# An Antibody Against the Cysteine Loop of Rubredoxin

Our landmark on the target was a cysteine, the last residue of a short Cys-Ile-Val-Cys stretch. It belonged to a bacterial rubredoxin, one of a family of small proteins that hold iron between cysteines. The binder was an antibody Fv.

Target sequence: MVGLCRLRAYCGLAVDQQIIAMSKTPNAEDLGGKWICIVCAFVYDPVEGDPDSGIEPGTPFADIPDDWECPDCGVTKDDFEPMD

Starting antibody: VH: EVQLVQSGAEVKKPGSSVKVSCKASGGSFRNSVISWVRQAPGQGLEWMGGILLLVDKTNYAQKFQGRVTITADESTSTAYMELSSLRSEDTAVYYCARLQVDSPLTPSWGQGTLVTVSS VL: NFMLTQPHSVSESPGKTVTISCTRSSGKFRKPHVYWYQQRPGSAPTTVIYRGDERPSGVPDRFSGSIDSSSNSASLTISGLKTEDEADYYCQSGETLLDPGVFGGGTKLTVL

Backbone model:
Amino acid sequence: MVGLCRLRAYCGLAVDQQIIAMSKTPNAEDLGGKWICIVCAFVYDPVEGDPDSGIEPGTPFADIPDDWECPDCGVTKDDFEPMD
Amino acid sequence: EVQLVQSGAEVKKPGSSVKVSCKASGGSFRNSVISWVRQAPGQGLEWMGGILLLVDKTNYAQKFQGRVTITADESTSTAYMELSSLRSEDTAVYYCARLQVDSPLTPSWGQGTLVTVSS
Amino acid sequence: NFMLTQPHSVSESPGKTVTISCTRSSGKFRKPHVYWYQQRPGSAPTTVIYRGDERPSGVPDRFSGSIDSSSNSASLTISGLKTEDEADYYCQSGETLLDPGVFGGGTKLTVL
């Protein structure tokens, strides 16, 4: 097995991980997009979620509980804007 | 390596407008806040407004609301500031400043553009 | 609406340490939007501190920033002063990325 390419999916190397990941991973647009904190520039990516605060991967920003705070600066959802 | 290059000095008459350009190189232009700051001769720095390209939003200091327009052209990586209804007290050096919002932050300043407003 | 007050001038000898204060008249500093700028005569400003206490690449670690909530002030500290540190220094305090806020009036640092 040759070493893993940094961009496996783009290198065309066949590994089972690449095939499975590509078929099942929704993008951020499918999940209502990314949102940016206008105070500190933290980006909420719904593909990643915020698991340390109990927000599972795949959670749209709209579905985040209102008591959630920006993990970087502690502001509420009111200080986030959608990234187009 | 991250640089902001502004357009050259201008001499303007009262009542006219000026449009200053600020061309960015290095980093992602879209991941930027571009601010405009001016400095009258012998005076301190004064924030005028800015644009956050990721969300296509602008904000202006109250003093300049209605007279200043800030725009950007992503295809040329260039921001613009237009100030209308010029007066003699608008004579200043106008700076653009760029804050990268992705990590790490890279705060940088343009070289400044002298705008002289005289009859 | 608030003001940032800086001393008009400070001076100190090479090799020593100087602290430049920036006192906010109302409301608290938002640390992510506290900046310090150096401006040498005839030149554009350069950023020496952002996010209250962080240094851009290329700024020596003898420059440091801090915020004291009890006095509602930000400070720029320059240790090991060099003659090239002679400049005007401005603080800035804002609320958001699109509202980086007002500037202090500036402080002229003289290195004697």

Every structure here was computed, and every verdict on binding came from assessing those modelled interfaces, with nothing measured. Residues were numbered sequentially along each chain, without a standard antibody scheme.

At the start, light-chain Pro32 rested on our landmark, target Cys40. Light-chain His33, Thr96 and Leu97 together covered target Ile38, Val39 and Ala41, while heavy-chain Leu54 lay against target Met83. Each design added one mutation to the working design, the best so far, and replaced it only by ranking higher.

## CDR-H2 and the target's C-terminal stretch

The first design carried heavy-chain K57R, at a lysine that only grazed target Glu81. The mutation was predicted to be damaging. The complex could not be modelled with confidence, so there were no contacts to explain why one positive side chain failed to stand in for another.

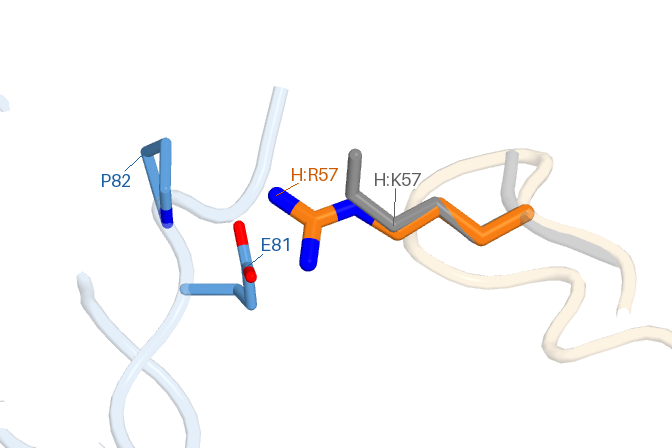
Heavy-chain K57R laid onto the earlier pose beside target Glu81 and Pro82, with the old side chain gray, the new one orange and target residues blue. In every panel, a dashed line is a polar contact in that particular model; the text goes by what most predictions agree on, which may be fewer bonds.

Heavy-chain V55Y replaced a valine that brushed target Ile36, Glu81, Pro82 and Met83. It was expected to reduce affinity. Again no reliable pose emerged, so it was only a guess that the aromatic ring needed more room than this spot offered.

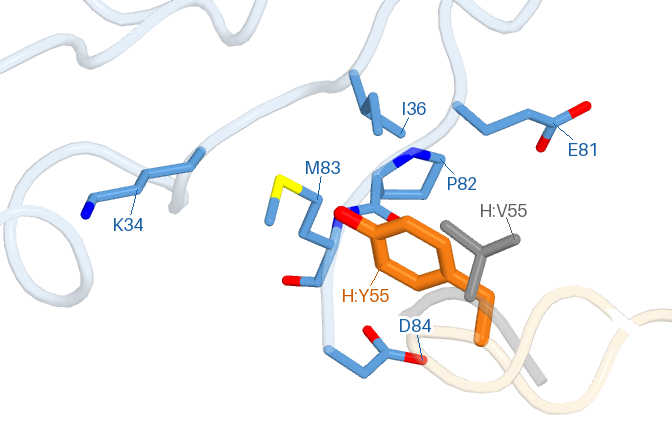
Heavy-chain V55Y laid onto the earlier pose, near target Ile36, Glu81, Pro82 and Met83.

## CDR-L3 and the cysteine loop

Light-chain Thr96 leaned on target Ile38 and Val39, and T96W put a much larger residue there. The change was predicted to be neutral. Tryptophan touched the same pair, which suggested that its extra surface found little to bury.

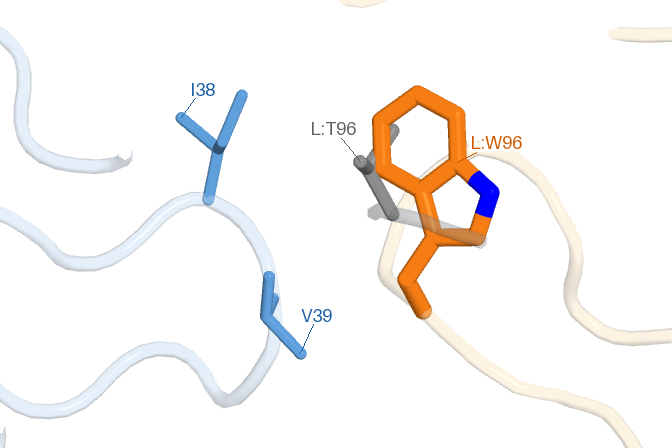
Light-chain T96W beside target Ile38 and Val39.

Light-chain T96K swapped the same threonine for a charged residue. This was predicted to be tolerated, and the starting antibody remained the working design. Lysine kept target Val39 but let go of Ile38, so that contact was perhaps dispensable at this position.

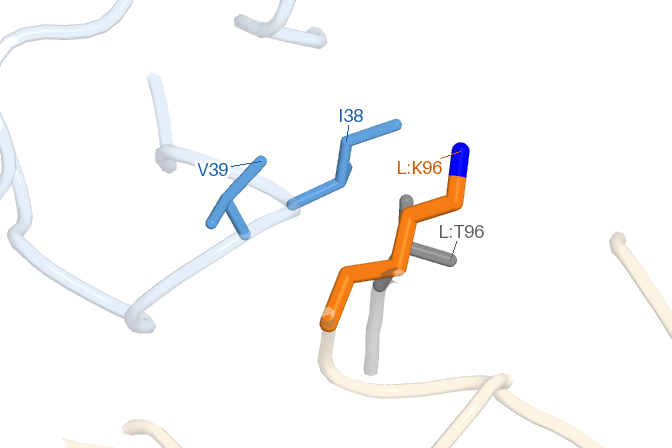
Light-chain T96K with target Ile38 and Val39.

## CDR-H2, from the isoleucines to the methionine

Next came heavy-chain L52W, at a leucine with no lasting hold on the target. It was predicted to be advantageous and entered the working design. Heavy-chain Trp52 lay across target Ile36 and Ile38, and light-chain Arg30 picked up target Val39. The broad indole ring probably spanned a gap to hydrophobic surface that leucine could not reach.

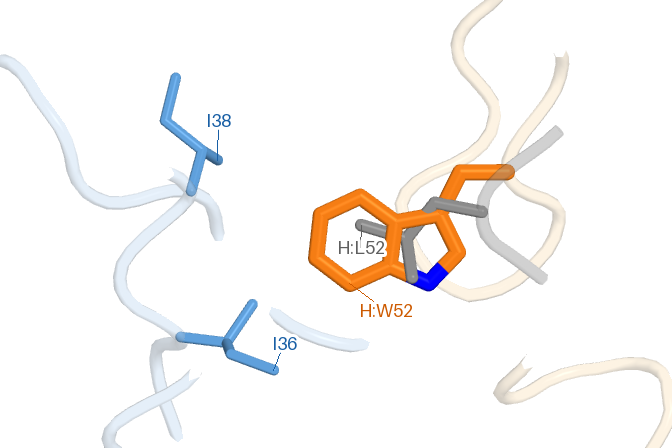
Heavy-chain L52W with target Ile36 and Ile38.

Heavy-chain L54R altered a leucine that sat against target Met83 and, by now, shared a backbone hydrogen bond with target Asp84. The prediction was deleterious. Arginine kept both interactions, so the contacts did not account for the result. Possibly a charged group was a poor neighbor for the nonpolar methionine.

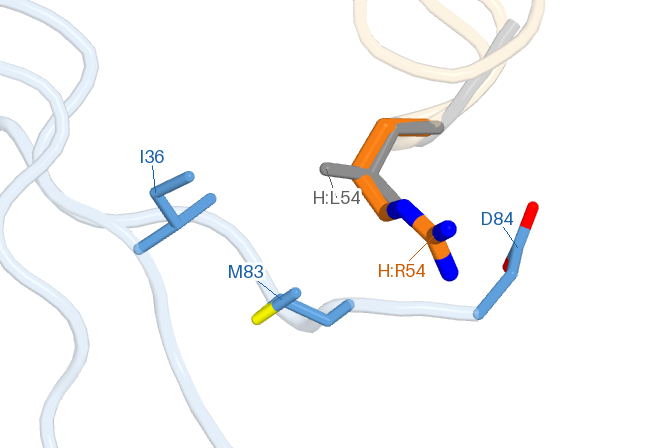
Heavy-chain L54R among target Ile36, Met83 and Asp84.

## CDR-L1 and the loop valine

Light-chain His33 pressed on target Val39 and hydrogen-bonded to its backbone. Replacing it, in H33L, was expected to enhance affinity, and the mutation was carried forward. Leucine gave up the hydrogen bond but stayed on the valine. Meanwhile light-chain Pro32 regained target Cys40, and light-chain Leu97 reached target Val39. Removing the histidine ring may have let these loops settle more closely.

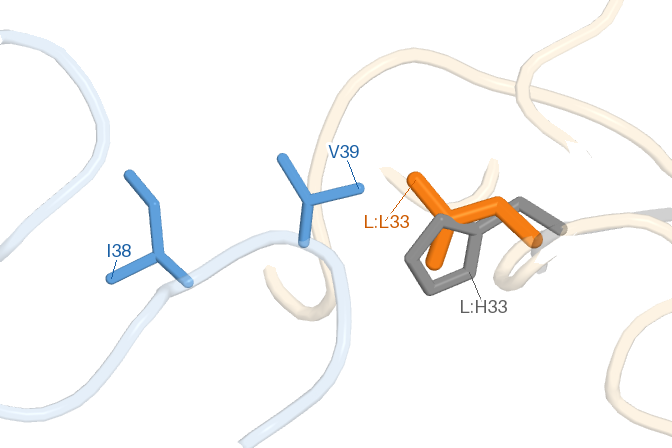
Light-chain H33L next to target Ile38 and Val39.

## CDR-H2 and the target's strands

Heavy-chain V55L lengthened a valine that now rested on target Glu81. This mutation was predicted to be beneficial and joined the working design. Leucine reached target Ile36, heavy-chain Lys57 formed a salt bridge with target Glu81, and light-chain Leu97 met target Cys40.

Target Asp84 lost its salt bridge to heavy-chain Arg30 and its backbone bond to heavy-chain Leu54, but it also escaped the like charge of heavy-chain Asp56. Leucine plausibly supplied hydrophobic reach without tyrosine's bulk, although the rearranged charges may have contributed too.

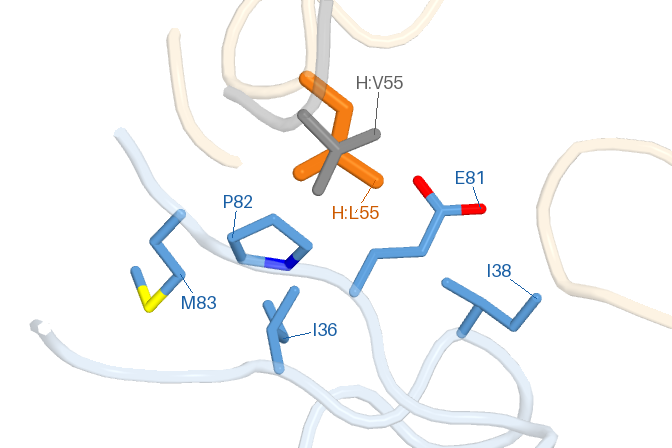
Heavy-chain V55L with target Ile36, Ile38, Glu81, Pro82 and Met83.

Heavy-chain W52Y exchanged the tryptophan on target Ile36 and Ile38 for another aromatic residue. Affinity was expected to fall, so tryptophan stayed. Tyrosine merely skimmed target Ile36, and light-chain Leu97 slipped off target Cys40. A smaller ring with a polar tip apparently could not cover both isoleucines.

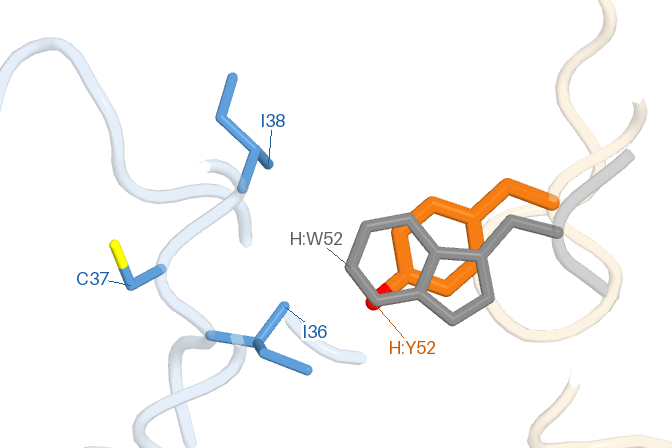
Heavy-chain W52Y beside target Ile36, Cys37 and Ile38.

## CDR-L1, the valine and the cysteines

Light-chain L33Q placed an amide where leucine contacted target Val39. The exchange was predicted to be neutral, and leucine was retained. Glutamine traded the packing for a hydrogen bond to the valine's backbone. Either interaction seemed to serve, and since histidine had offered both, its drawback was more likely shape than polarity.

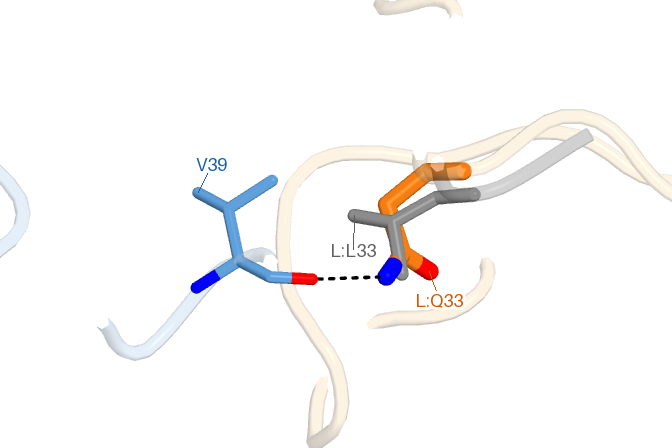
Light-chain L33Q at target Val39.

Next door, light-chain P32G removed a proline that at this stage touched target Val39 and Cys73. The mutation was predicted to be deleterious. Glycine made no persistent contact, and light-chain Leu97 lost its packing against target Ile38. Proline probably provided both a nonpolar surface and a stiff backbone that helped position its neighbors.

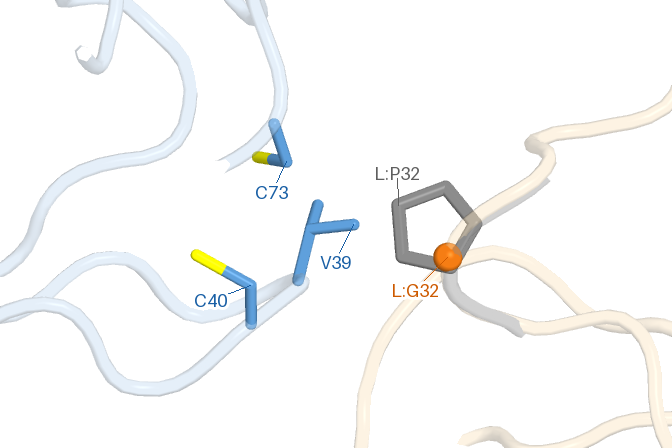
Light-chain P32G with target Val39, Cys40 and Cys73.

## CDR-H3 and CDR-L3

Heavy-chain L105E put an acid in place of a leucine lying on target Cys40. It was predicted to be tolerated, with no gain to carry forward. Glutamate did not engage the target, while heavy-chain Trp52 added target Ala41. The leucine's contact may have been minor, or the new one may have offset its loss.

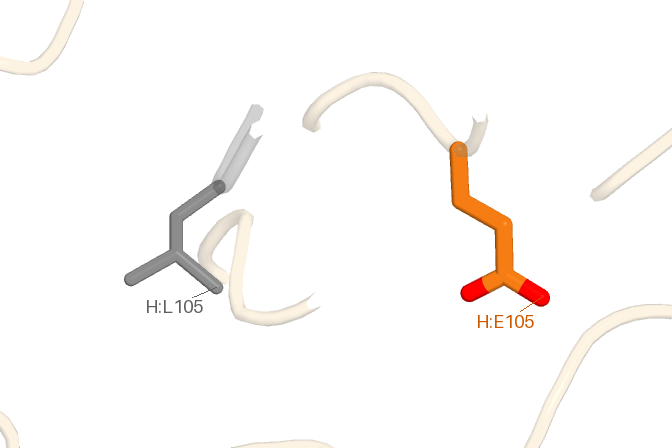
Heavy-chain L105E, with the old binder laid onto the new pose and no target residue near enough to draw.

Light-chain T96L revisited the threonine, whose only partner was now target Ile38. This design was expected to reduce affinity. Leucine still touched that isoleucine, and light-chain Arg51 even gained a hydrogen bond to the backbone of target Cys40. The contacts left the loss unexplained, and size alone was an unlikely cause, because tryptophan had been tolerated in the starting antibody.

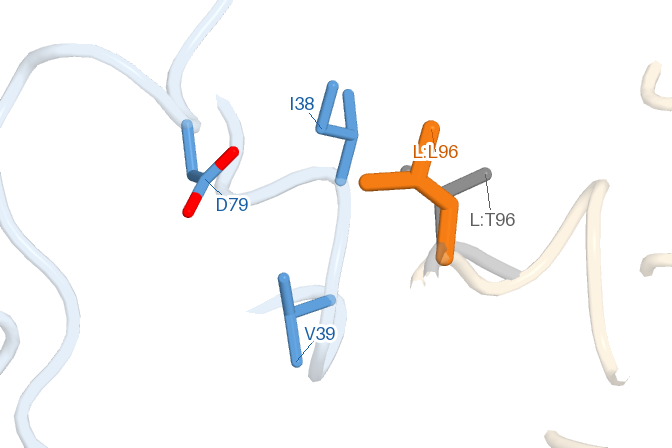
Light-chain T96L near target Ile38, Val39 and Asp79.

Heavy-chain P107R changed a proline that had no regular partner on the target. Predicted affinity was essentially unchanged, and proline stayed. Arginine found no partner either, as might be expected of a position outside the contact surface.

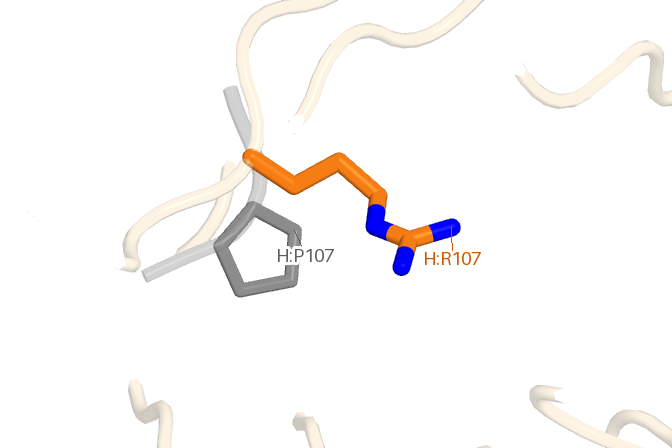
Heavy-chain P107R, with no target residue close enough to show.

Heavy-chain S103G trimmed a serine that likewise lacked a stable target contact. The mutation was predicted to be advantageous and became part of the working design. Glycine gained no contact, and light-chain Leu97 lost target Cys40, so the contacts did not explain the benefit. Glycine may have allowed CDR-H3 a more comfortable backbone conformation.

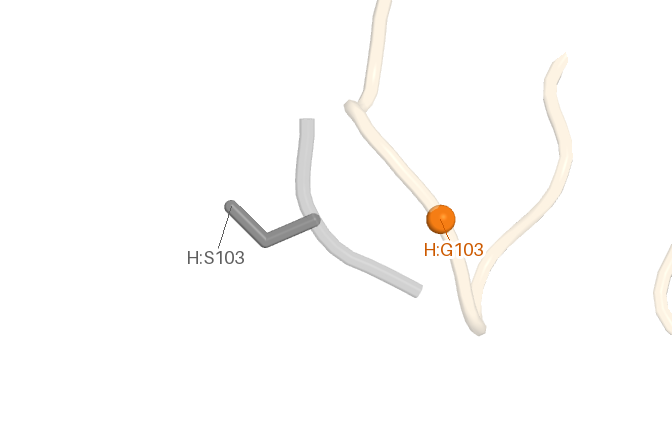
Heavy-chain S103G, with the old binder laid onto the new pose and no target residue within drawing range.

Light-chain T96S took a methyl group from the threonine resting on target Ile38. The prediction was neutral, leaving threonine in place. Serine held the same contact, which implied that the methyl added little.

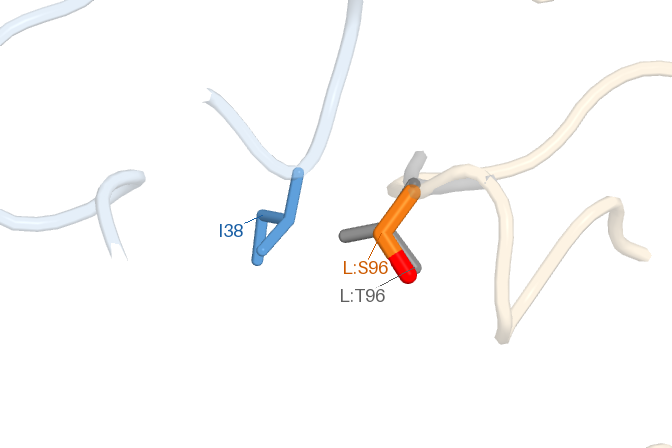
Light-chain T96S beside target Ile38.

## The whole interface

The best design overall combined heavy-chain L52W/V55L/S103G with light-chain H33L. It ranked far above the start in the predictions, and its interface was modelled with confidence.

Final antibody: VH: EVQLVQSGAEVKKPGSSVKVSCKASGGSFRNSVISWVRQAPGQGLEWMGGIWLLLDKTNYAQKFQGRVTITADESTSTAYMELSSLRSEDTAVYYCARLQVDGPLTPSWGQGTLVTVSS VL: NFMLTQPHSVSESPGKTVTISCTRSSGKFRKPLVYWYQQRPGSAPTTVIYRGDERPSGVPDRFSGSIDSSSNSASLTISGLKTEDEADYYCQSGETLLDPGVFGGGTKLTVL

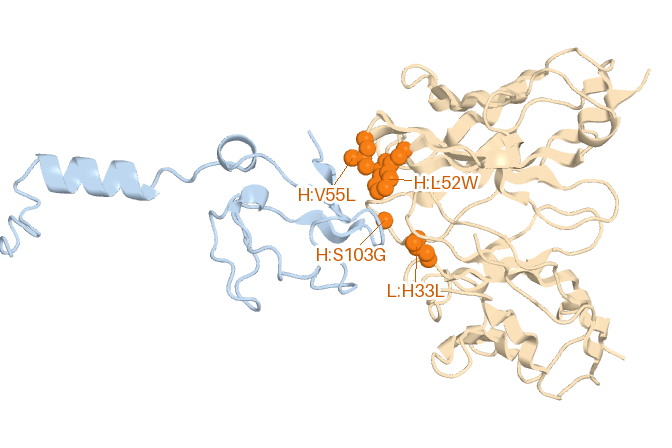
The final complex, with the target pale blue, the antibody pale orange and side chains that differ from the start as orange spheres.

So what did this target want? The predictions favored hydrophobic cover over target Ile36, Ile38, Val39 and Ala41. In the heavy chain, that meant a broad aromatic Trp52 across the isoleucines, a medium aliphatic Leu55 beside it and a nonpolar Leu54 on target Met83. Heavy-chain Val101 and Leu105 completed the cover, though the latter was replaceable, and heavy-chain Gly103 was preferred despite having no steady contact.

Around the cysteine loop, the predictions favored a rigid light-chain Pro32, followed by leucine or glutamine. Light-chain Leu97 lay on target Ile38, Val39 and Ala41 and bonded backbone to backbone with that isoleucine, although no mutation tested it. Salt bridges flanked the patch, from heavy-chain Lys57 to target Glu81 and from light-chain Arg30 to target Asp79.

The predictions argued against tyrosine at heavy-chain positions 52 and 55, arginine at heavy-chain positions 54 and 57, glycine at light-chain position 32 and histidine at light-chain position 33. Light-chain position 96 accepted small, aromatic and charged side chains, but leucine was disfavored there, and nothing tried improved on threonine.